# Antibody contacts with a DUF4160 domain-containing protein

The target is a bacterial DUF4160 domain-containing protein.

Target sequence: MAKVLREQGFRAVVYPNDHRPAHVHVIEAESEAVFDLHCPGGPPALRENYGFSRQDLRKIETILSRQITDICERWRAIHGAA

Starting antibody Fv, numbered sequentially along each chain: VH: EVQLVESGGGLVQPGGSLRLSCATSGYTSNIIYTHWVRQAPGKGLEWVASIDTISGETNYNQRFKGRFTISLDKSKRTAYLQMNSLRAEDTAVYYCASQDADGNSYWGQGTLVTVSS VL: DIQMTQSPSSLSASVGDRVTITCRASQSINLPRFKLLHWYQQKPGKAPKVLISYADKLRSGVPSRFSGSGSGTDFTLTISSLQPEDFATYYCQHDDDELWTFGQGTKVEIK

Computed backbone of the complex, before any changes:
């Protein structure tokens, strides 16, 4: 597992053996959501939600959007061919 | 595979300074952190610091913050541990370790630091 | 910060014995799909080596006599039939991404 970011109690990670399309898992306590990144520039889009409120999902989307370039670069560094 | 070689260990007097190096070779495409971990004689493993190989963000065991500094020269594929204000209790073998995204880590052979009068 | 406590600190065993080592975290180290705990083996004069990642995932090249289990705060490393090359010190480790915490270690010695 590889951390992509931690902010406002959320942890965004890439799981082992994740494949295209580029995405991250956002975790807080028992809740998880999956966002498609749409690299290189986003916008991030919710794919699945397990337990986050609408308010939390808006916070997560804002966090991911603000950092999308860095997140996409990290995805490529982890899964890229070079 | 990833290979790591530590260097720069040796004998130093209390209050002295020393810089350790960790040269990395081989395939590093999945390496996300480099860590320093130490082991005092007859003791267990103690995490010292880490650096994010992409962003350069650093993190420290609070026991060492202010005395030890981790850094990375990406062009030389070499991490460093600058150790200042050394004490006898800092005597240990110092390992560097590369952490991949799959839950594995790759370790060097270690370099001995002895802090003694 | 999370504390990792291993038990026992040392044990003596014979070739062929079943060996069990426990590790307790001061608070839960679970994620929904991963337990953030790894097991390491260290032989005298050598660097540590990862045996098991994420509590129960055996690393490539590690003999199948090694297994891990547990969840939340309580984790176990088991060696089903101890071999001569298994006499070593074993560490559990919490992997919180950029932050690592090791247990104090368990030395497994020949009886």
């Amino acid at each position: 597992m590889a951390k992509v970011l931690r902010e406002q109690g959320f942890r965004a990670v890439v799981y082992p053996n994740d494949h295209r399309p580029a995405h991250v898992h956002v975790i807080e306590a028992e809740s998880e959501a999956v966002f498609d990144l749409h690299c290189p520039g986003g916008p991030p889009a919710l794919r699945e939600n397990y337990g986050f409120s609408r308010q939390d999902l808006r916070k997560i989307e804002t966090i991911l959007s603000r950092q999308i370039t860095d997140i996409c670069e990290r995805w490529r560094a982890i899964h890229g061919a070079a | 595979e990833v290979q790591l070689v530590e260097s720069g260990g040796g004998l130093v007097q209390p209050g002295g300074s020393l810089r350790l190096s960790c040269a990395t070779s081989g395939y590093t495409s999945n390496i996300i952190y480099t860590h320093w971990v130490r082991q005092a004689p007859g003791k267990g493993l103690e995490w010292v610091a880490s650096i994010d190989t992409i962003s350069g963000e650093t993190n420290y065991n609070q026991r060492f913050k202010g005395r030890f500094t981790i850094s990375l020269d990406k062009s030389k594929r070499t991490a460093y541990l600058q150790m200042n204000s050394l004490r006898a209790e800092d005597t240990a073998v110092y390992y560097c370790a590369s952490q991949d995204a799959d839950g594995n880590s790759y370790w060097g052979q270690g370099t001995l630091v002895t802090v003694s009068s | 910060d999370i504390q990792m406590t291993q038990s026992p600190s040392s044990l003596s065993a014979s070739v062929g014995d079943r060996v069990t080592i426990t590790c307790r975290a001061s608070q839960s180290i679970n994620l929904p799909r991963f337990k953030l705990l790894h097991w390491y083996q260290q032989k005298p004069g050598k660097a540590p080596k990862v045996l098991i990642s994420y509590a129960d995932k055996l690393r490539s090249g590690v003999p199948s006599r090694f297994s891990g289990s547990g969840s939340g705060t309580d984790f176990t490393l088991t060696i089903s039939s101890l071999q001569p090359e298994d006499f070593a010190t074993y560490y559990c480790q919490h992997d919180d991404d950029e932050l690592w915490t090791f247990g104090q270690g368990t030395k497994v010695e020949i009886k």

The structures and binding effects described here all come from computation, and none has been measured.

## CDR-L1 and CDR-H1

Trial 1 makes light R33P, which scores below the starting design. Light Arg33 packs against target Tyr15 and forms a salt bridge with target Glu32, whereas proline has no charge and only grazes Tyr15. Losing both interactions probably explains the drop, and the starting design remains the running best.

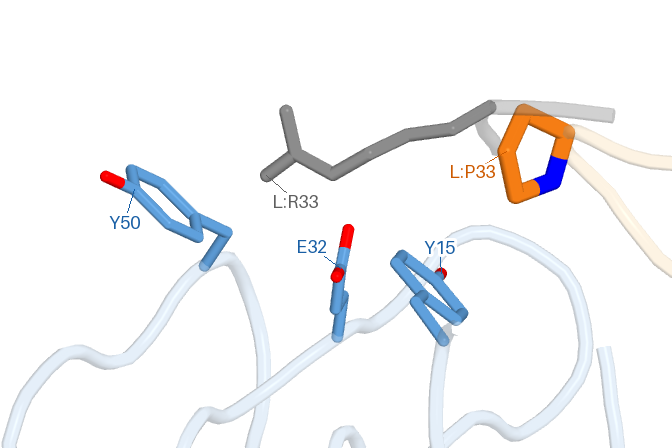
Light R33P near target Tyr15, Glu32 and Tyr50, with the old side chain gray, the new one orange and target residues blue. Each close-up shows one of several predicted models, with close polar atoms joined by dashes; the discussion ignores those that don't recur across predictions.

In trial 2, heavy I32V is predicted to bind more tightly and becomes the running best. Valine is one carbon smaller than isoleucine but packs against the same target residues, Ala2 and Ile78. Elsewhere, heavy Asp102 gains a hydrogen bond to the target Asn17 backbone and light Tyr54 meets target Pro16. The smaller side chain may let neighboring loops settle differently.

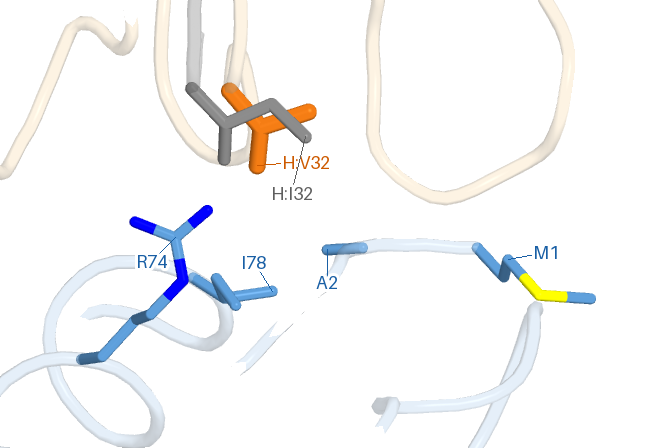
Heavy I32V beside target Ala2 and Ile78.

Trial 3 pairs heavy N30R with heavy Y33F and scores far below the running best. Arg30 hydrogen-bonds to the backbone of target Ile78, a residue Asn30 packs against. Phe33, lacking tyrosine's hydroxyl, has no steady contact where Tyr33 brushes target Lys3 and Arg74. Heavy Val32 also loses its packing, which may matter, but the two mutations cannot be judged separately.

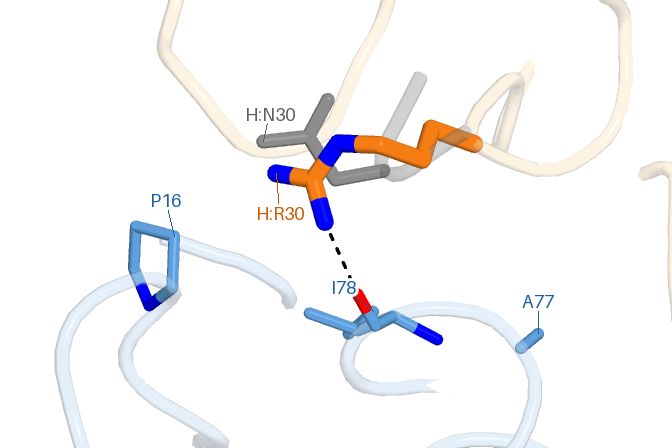
Heavy N30R near target Pro16, Ala77 and Ile78.

Light P32R, in trial 4, is computed to be unfavorable. Proline packs against target Ile27, while arginine instead forms a salt bridge with target Glu32 and a backbone hydrogen bond with target Ala29. Heavy Asp102, meanwhile, loses its bond to target Asn17. A new charge pair evidently does not guarantee a net gain.

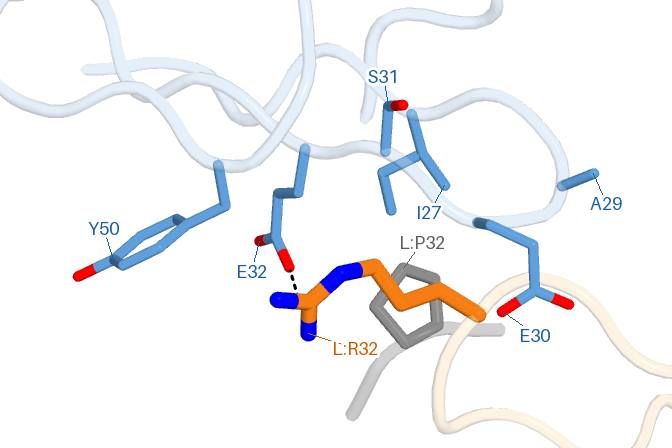
Light P32R near target Ile27, Ala29 and Glu32.

Trial 5 combines light P32R, F34L and D97A, and the result scores above the running best. Here Arg32 packs against target Ile27 while pairing with target Glu32 and bonding to the target Glu30 backbone. Leu34 keeps phenylalanine's contacts with target Met1, Tyr15 and Pro16. Ala97 gives up aspartate's salt bridges to target Arg6 and Arg11, and heavy Tyr33 gains a hydrogen bond to the target Lys3 backbone. Since P32R alone is unfavorable, the gain seems to need one or both companions. All three carry forward.

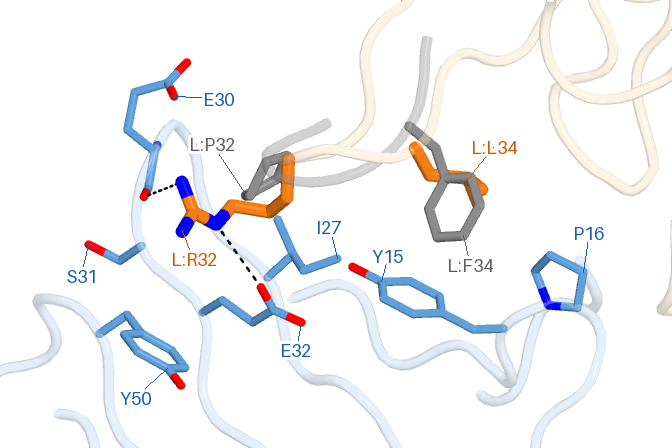
Light P32R and F34L near target Tyr15, Pro16, Ile27 and Glu32.

## The light-chain loops and CDR-H2

With light R59Q, trial 6 scores level with the running best and is not kept. Neither arginine nor glutamine makes steady contact with the target from this CDR-L2 position. Heavy Tyr33 loses a hydrogen bond to target Arg74, and light Leu31 trades target Arg11 and Val13 for Tyr15, so these contacts can apparently shift at little net cost.

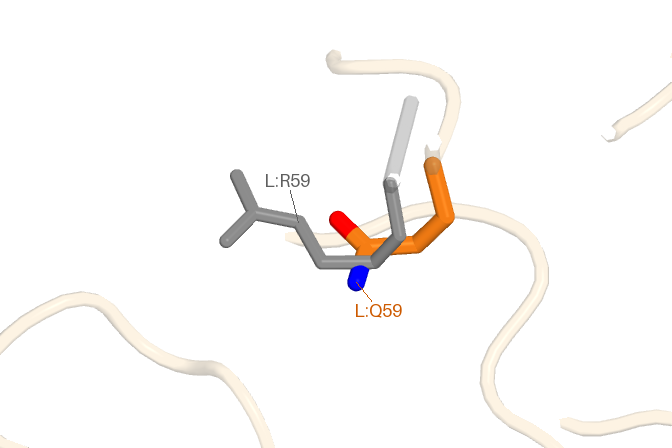
Light R59Q, with no target residue close enough to be drawn.

Trial 7, light L31F, is predicted to bind much more weakly. Leucine lies against target Met1, Arg11, Val13 and Ile27, and phenylalanine keeps all of them while adding Tyr15. However, light Leu34 loses target Met1 and heavy Asp102 loses its packing on target Asn17. The rigid ring may crowd a site that suits leucine's shape; touching more residues does not mean fitting better.

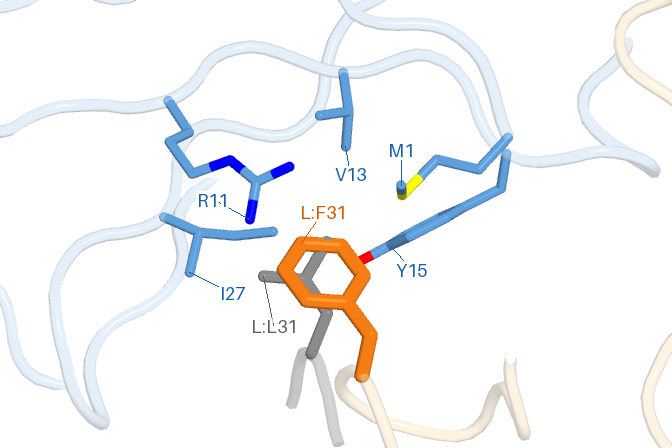
Light L31F among target Met1, Arg11, Val13, Tyr15 and Ile27.

Heavy D52N scores far below the running best in trial 8. Aspartate forms a salt bridge with helical target Arg74, but asparagine merely brushes target Lys3. Because the two side chains are almost the same size, the comparison points to the negative charge as what this position needs.

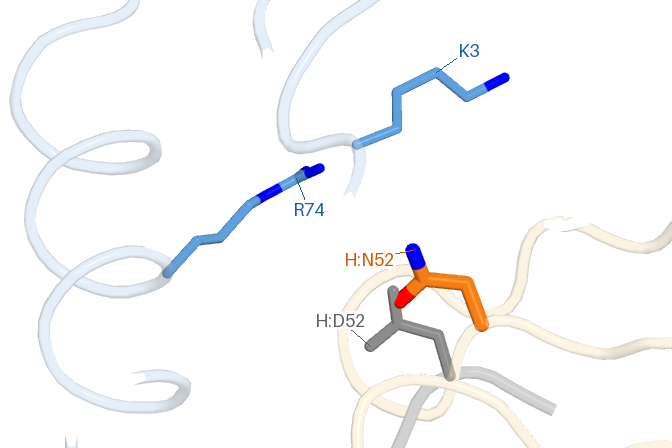
Heavy D52N near target Lys3 and Arg74.

Trial 9 brings together light L31I, L34F and E98S, a set computed to be strongly unfavorable. Ile31 keeps target Met1 and Ile27, exchanging Arg11 and Val13 for Tyr15, and Phe34 touches the same residues as Leu34. Ser98, short and neutral, loses glutamate's salt bridges to target Lys3 and Arg6. That loss is a plausible cause, though changed packing could also contribute.

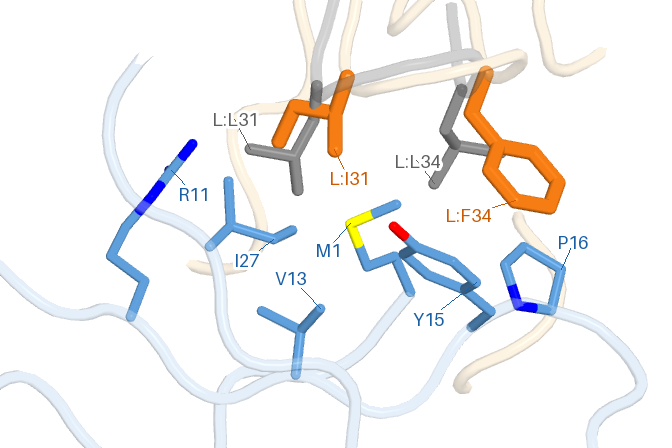
Light L31I and L34F near target Met1, Tyr15, Pro16 and Ile27.

## CDR-H1 and the light-chain periphery

In trial 10, heavy Y33W scores far below the running best. Tyrosine hydrogen-bonds to the target Lys3 backbone and to target Arg74, while tryptophan holds no steady contact. Its larger ring system has no hydroxyl and probably cannot fit the same polar site.

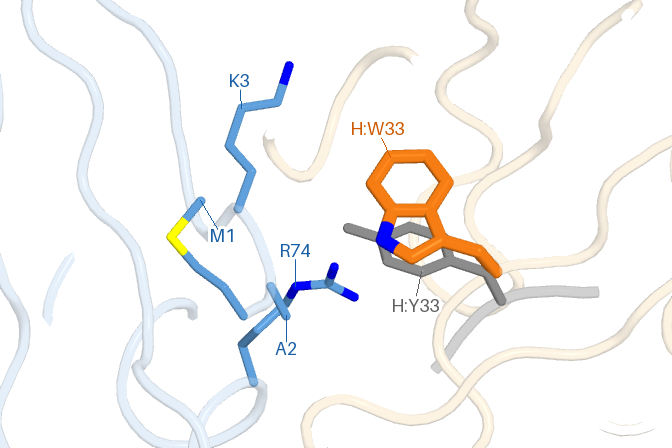
Heavy Y33W near target Met1, Ala2, Lys3 and Arg74.

Light R32N leaves predicted binding about the same in trial 11, so Arg32 stays. Arginine's packing, its salt bridge to target Glu32 and its bond to the target Glu30 backbone give way to asparagine's hydrogen bonds with Glu32 and the target Ser31 backbone. A neutral polar group appears to serve about as well as a charge here.

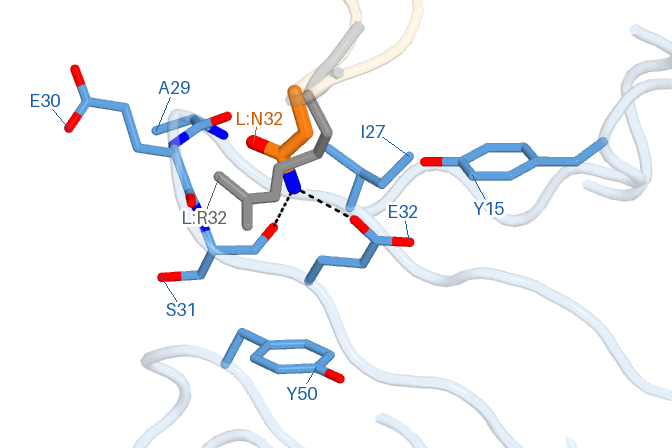
Light R32N near target Glu30, Ser31 and Glu32.

Trial 12 joins light R59Q to light D95E and is predicted to bind more tightly, making it the running best. Gln59 remains away from the target, and Glu95, like the shorter aspartate, only grazes target Met1. Heavy Val32 regains target Ile78 and heavy Tyr33 packs against target Ala2, but both changes also appear with R59Q alone. That mutation is neutral by itself, which implicates D95E or the pairing; the contacts do not explain the gain.

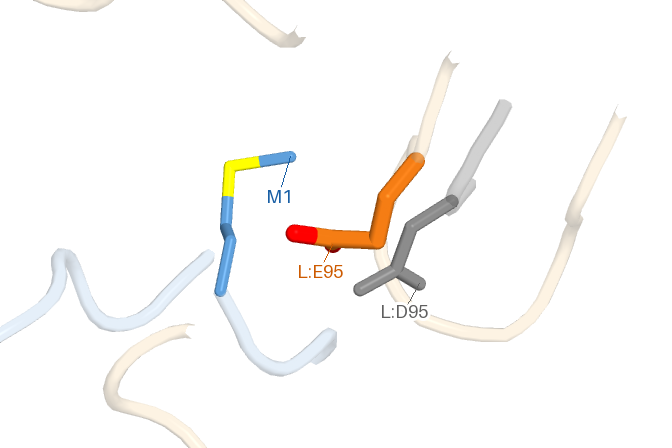
Light D95E beside target Met1.

## Around the target's N-terminus and Arg74

Heavy Y33W, heavy A101D and light L34R together score far below the running best in trial 13. No reliable complex is predicted, so the new contacts are unknown. In the running best, Tyr33 holds target Ala2 and Lys3, Ala101 shares a backbone hydrogen bond with target Met1, and Leu34 lies against target Tyr15 and Pro16. Charges may be hard to accommodate at the latter two positions, but Y33W is already costly alone.

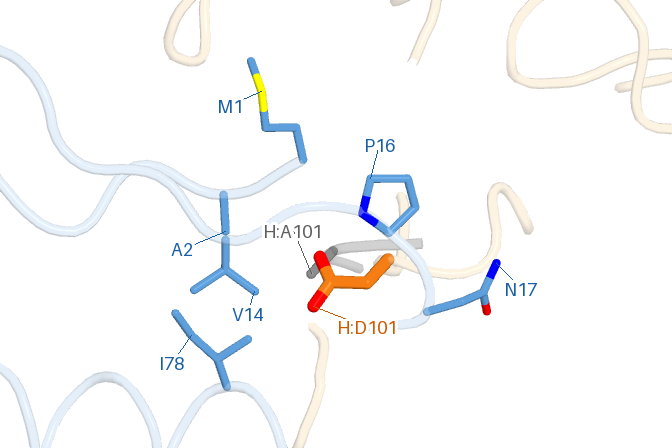
Heavy A101D, with the variant laid onto the earlier design's pose, near target Met1, Ala2, Pro16 and Asn17.

Trial 14 introduces heavy S29E, heavy S55T and light D96T, and predicted binding is much weaker. Like the serines they replace, Glu29 only skims target Ala77 and Gly80, and Thr55 only skims target Arg74. Thr96 loses aspartate's salt bridge to target Arg11. This is the clearest chemical loss, although the trial does not isolate it.

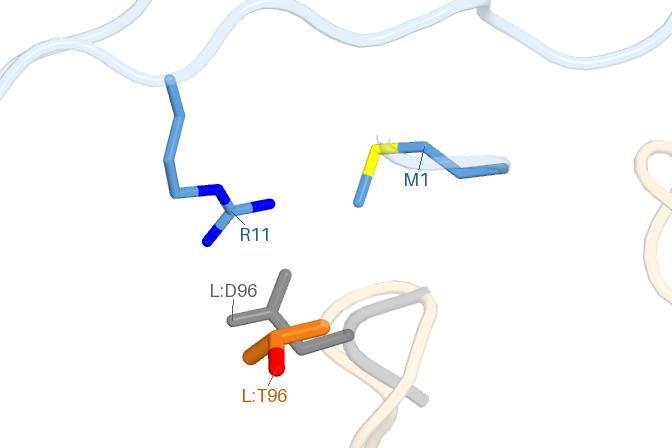
Light D96T near target Met1 and Arg11.

The combination in trial 15, heavy S55Q, heavy D102F and light L31H, is computed to be highly unfavorable. The longer Gln55 packs against target Arg74. Phe102 touches target Pro16 and His79 but gives up aspartate's hydrogen bond to the target Asn17 backbone. The more polar His31 keeps target Ile27 and loses Met1 and Tyr15. Either loss could outweigh the added packing.

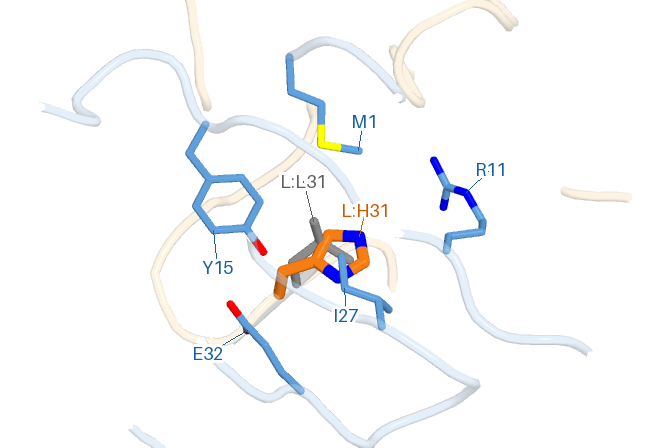
Light L31H near target Met1, Tyr15 and Ile27.

Trial 16 tests heavy Y33W alone on the current running best, and it scores far below that design. Tyrosine packs against target Ala2 and bonds to the target Lys3 backbone; with tryptophan, no dependable binding arrangement emerges. This agrees with trial 10 and suggests that Y33W could be enough to account for trial 13.

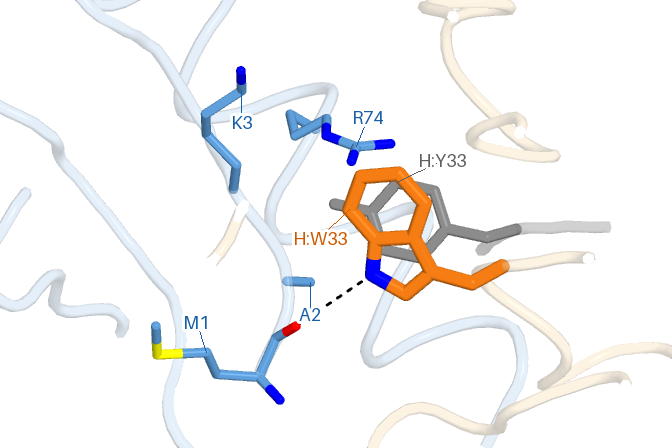
Heavy Y33W near target Met1, Ala2, Lys3 and Arg74.

## The whole interface

The overall best is the design from trial 12, carrying heavy I32V and light P32R, F34L, R59Q, D95E and D97A. It scores far above the start, and its interface is predicted with confidence.

Final sequence: VH: EVQLVESGGGLVQPGGSLRLSCATSGYTSNIVYTHWVRQAPGKGLEWVASIDTISGETNYNQRFKGRFTISLDKSKRTAYLQMNSLRAEDTAVYYCASQDADGNSYWGQGTLVTVSS VL: DIQMTQSPSSLSASVGDRVTITCRASQSINLRRLKLLHWYQQKPGKAPKVLISYADKLQSGVPSRFSGSGSGTDFTLTISSLQPEDFATYYCQHEDAELWTFGQGTKVEIK

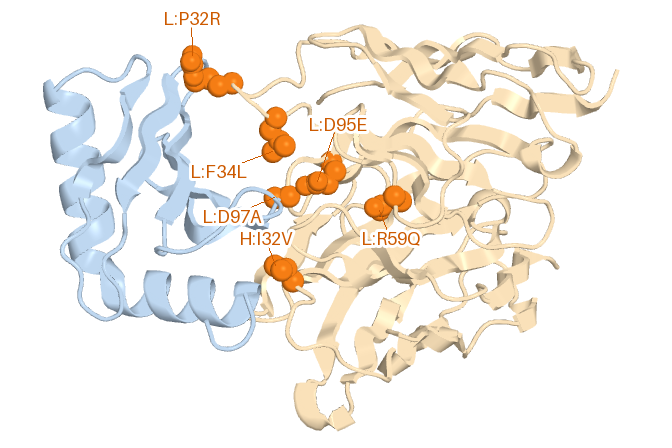
The final complex, with the target pale blue, the binder pale orange and side chains that differ from the start as orange spheres.

The predictions favor a binder that surrounds the target's N-terminus. Heavy Ala101 and light Tyr54 hydrogen-bond to the target Met1 backbone, light Leu36 and Ala97 pack against Met1, and heavy Tyr33 reaches the target Lys3 backbone. Moderately sized hydrophobic side chains suit the neighboring surfaces: light Leu31 on target Met1, Tyr15 and Ile27, light Leu34 on Tyr15 and Pro16, heavy Val32 on Ala2 and Ile78, and heavy Ile54 on Ala77.

Around this packing, the predictions favor acids facing the target's basic residues. The clearest case is heavy Asp52 with target Arg74. Support for light Asp96 with target Arg11, light Glu98 with target Lys3, and heavy Asp102 at the target Asn17 backbone comes from combined mutations and is less certain. Near target Glu32, light position 33 prefers arginine to proline, while light position 32 accepts arginine or asparagine once Leu34 and Ala97 are present.

The changes to avoid, by these predictions, are tryptophan at heavy position 33, a ring at light position 31, and removal of the charge at heavy position 52.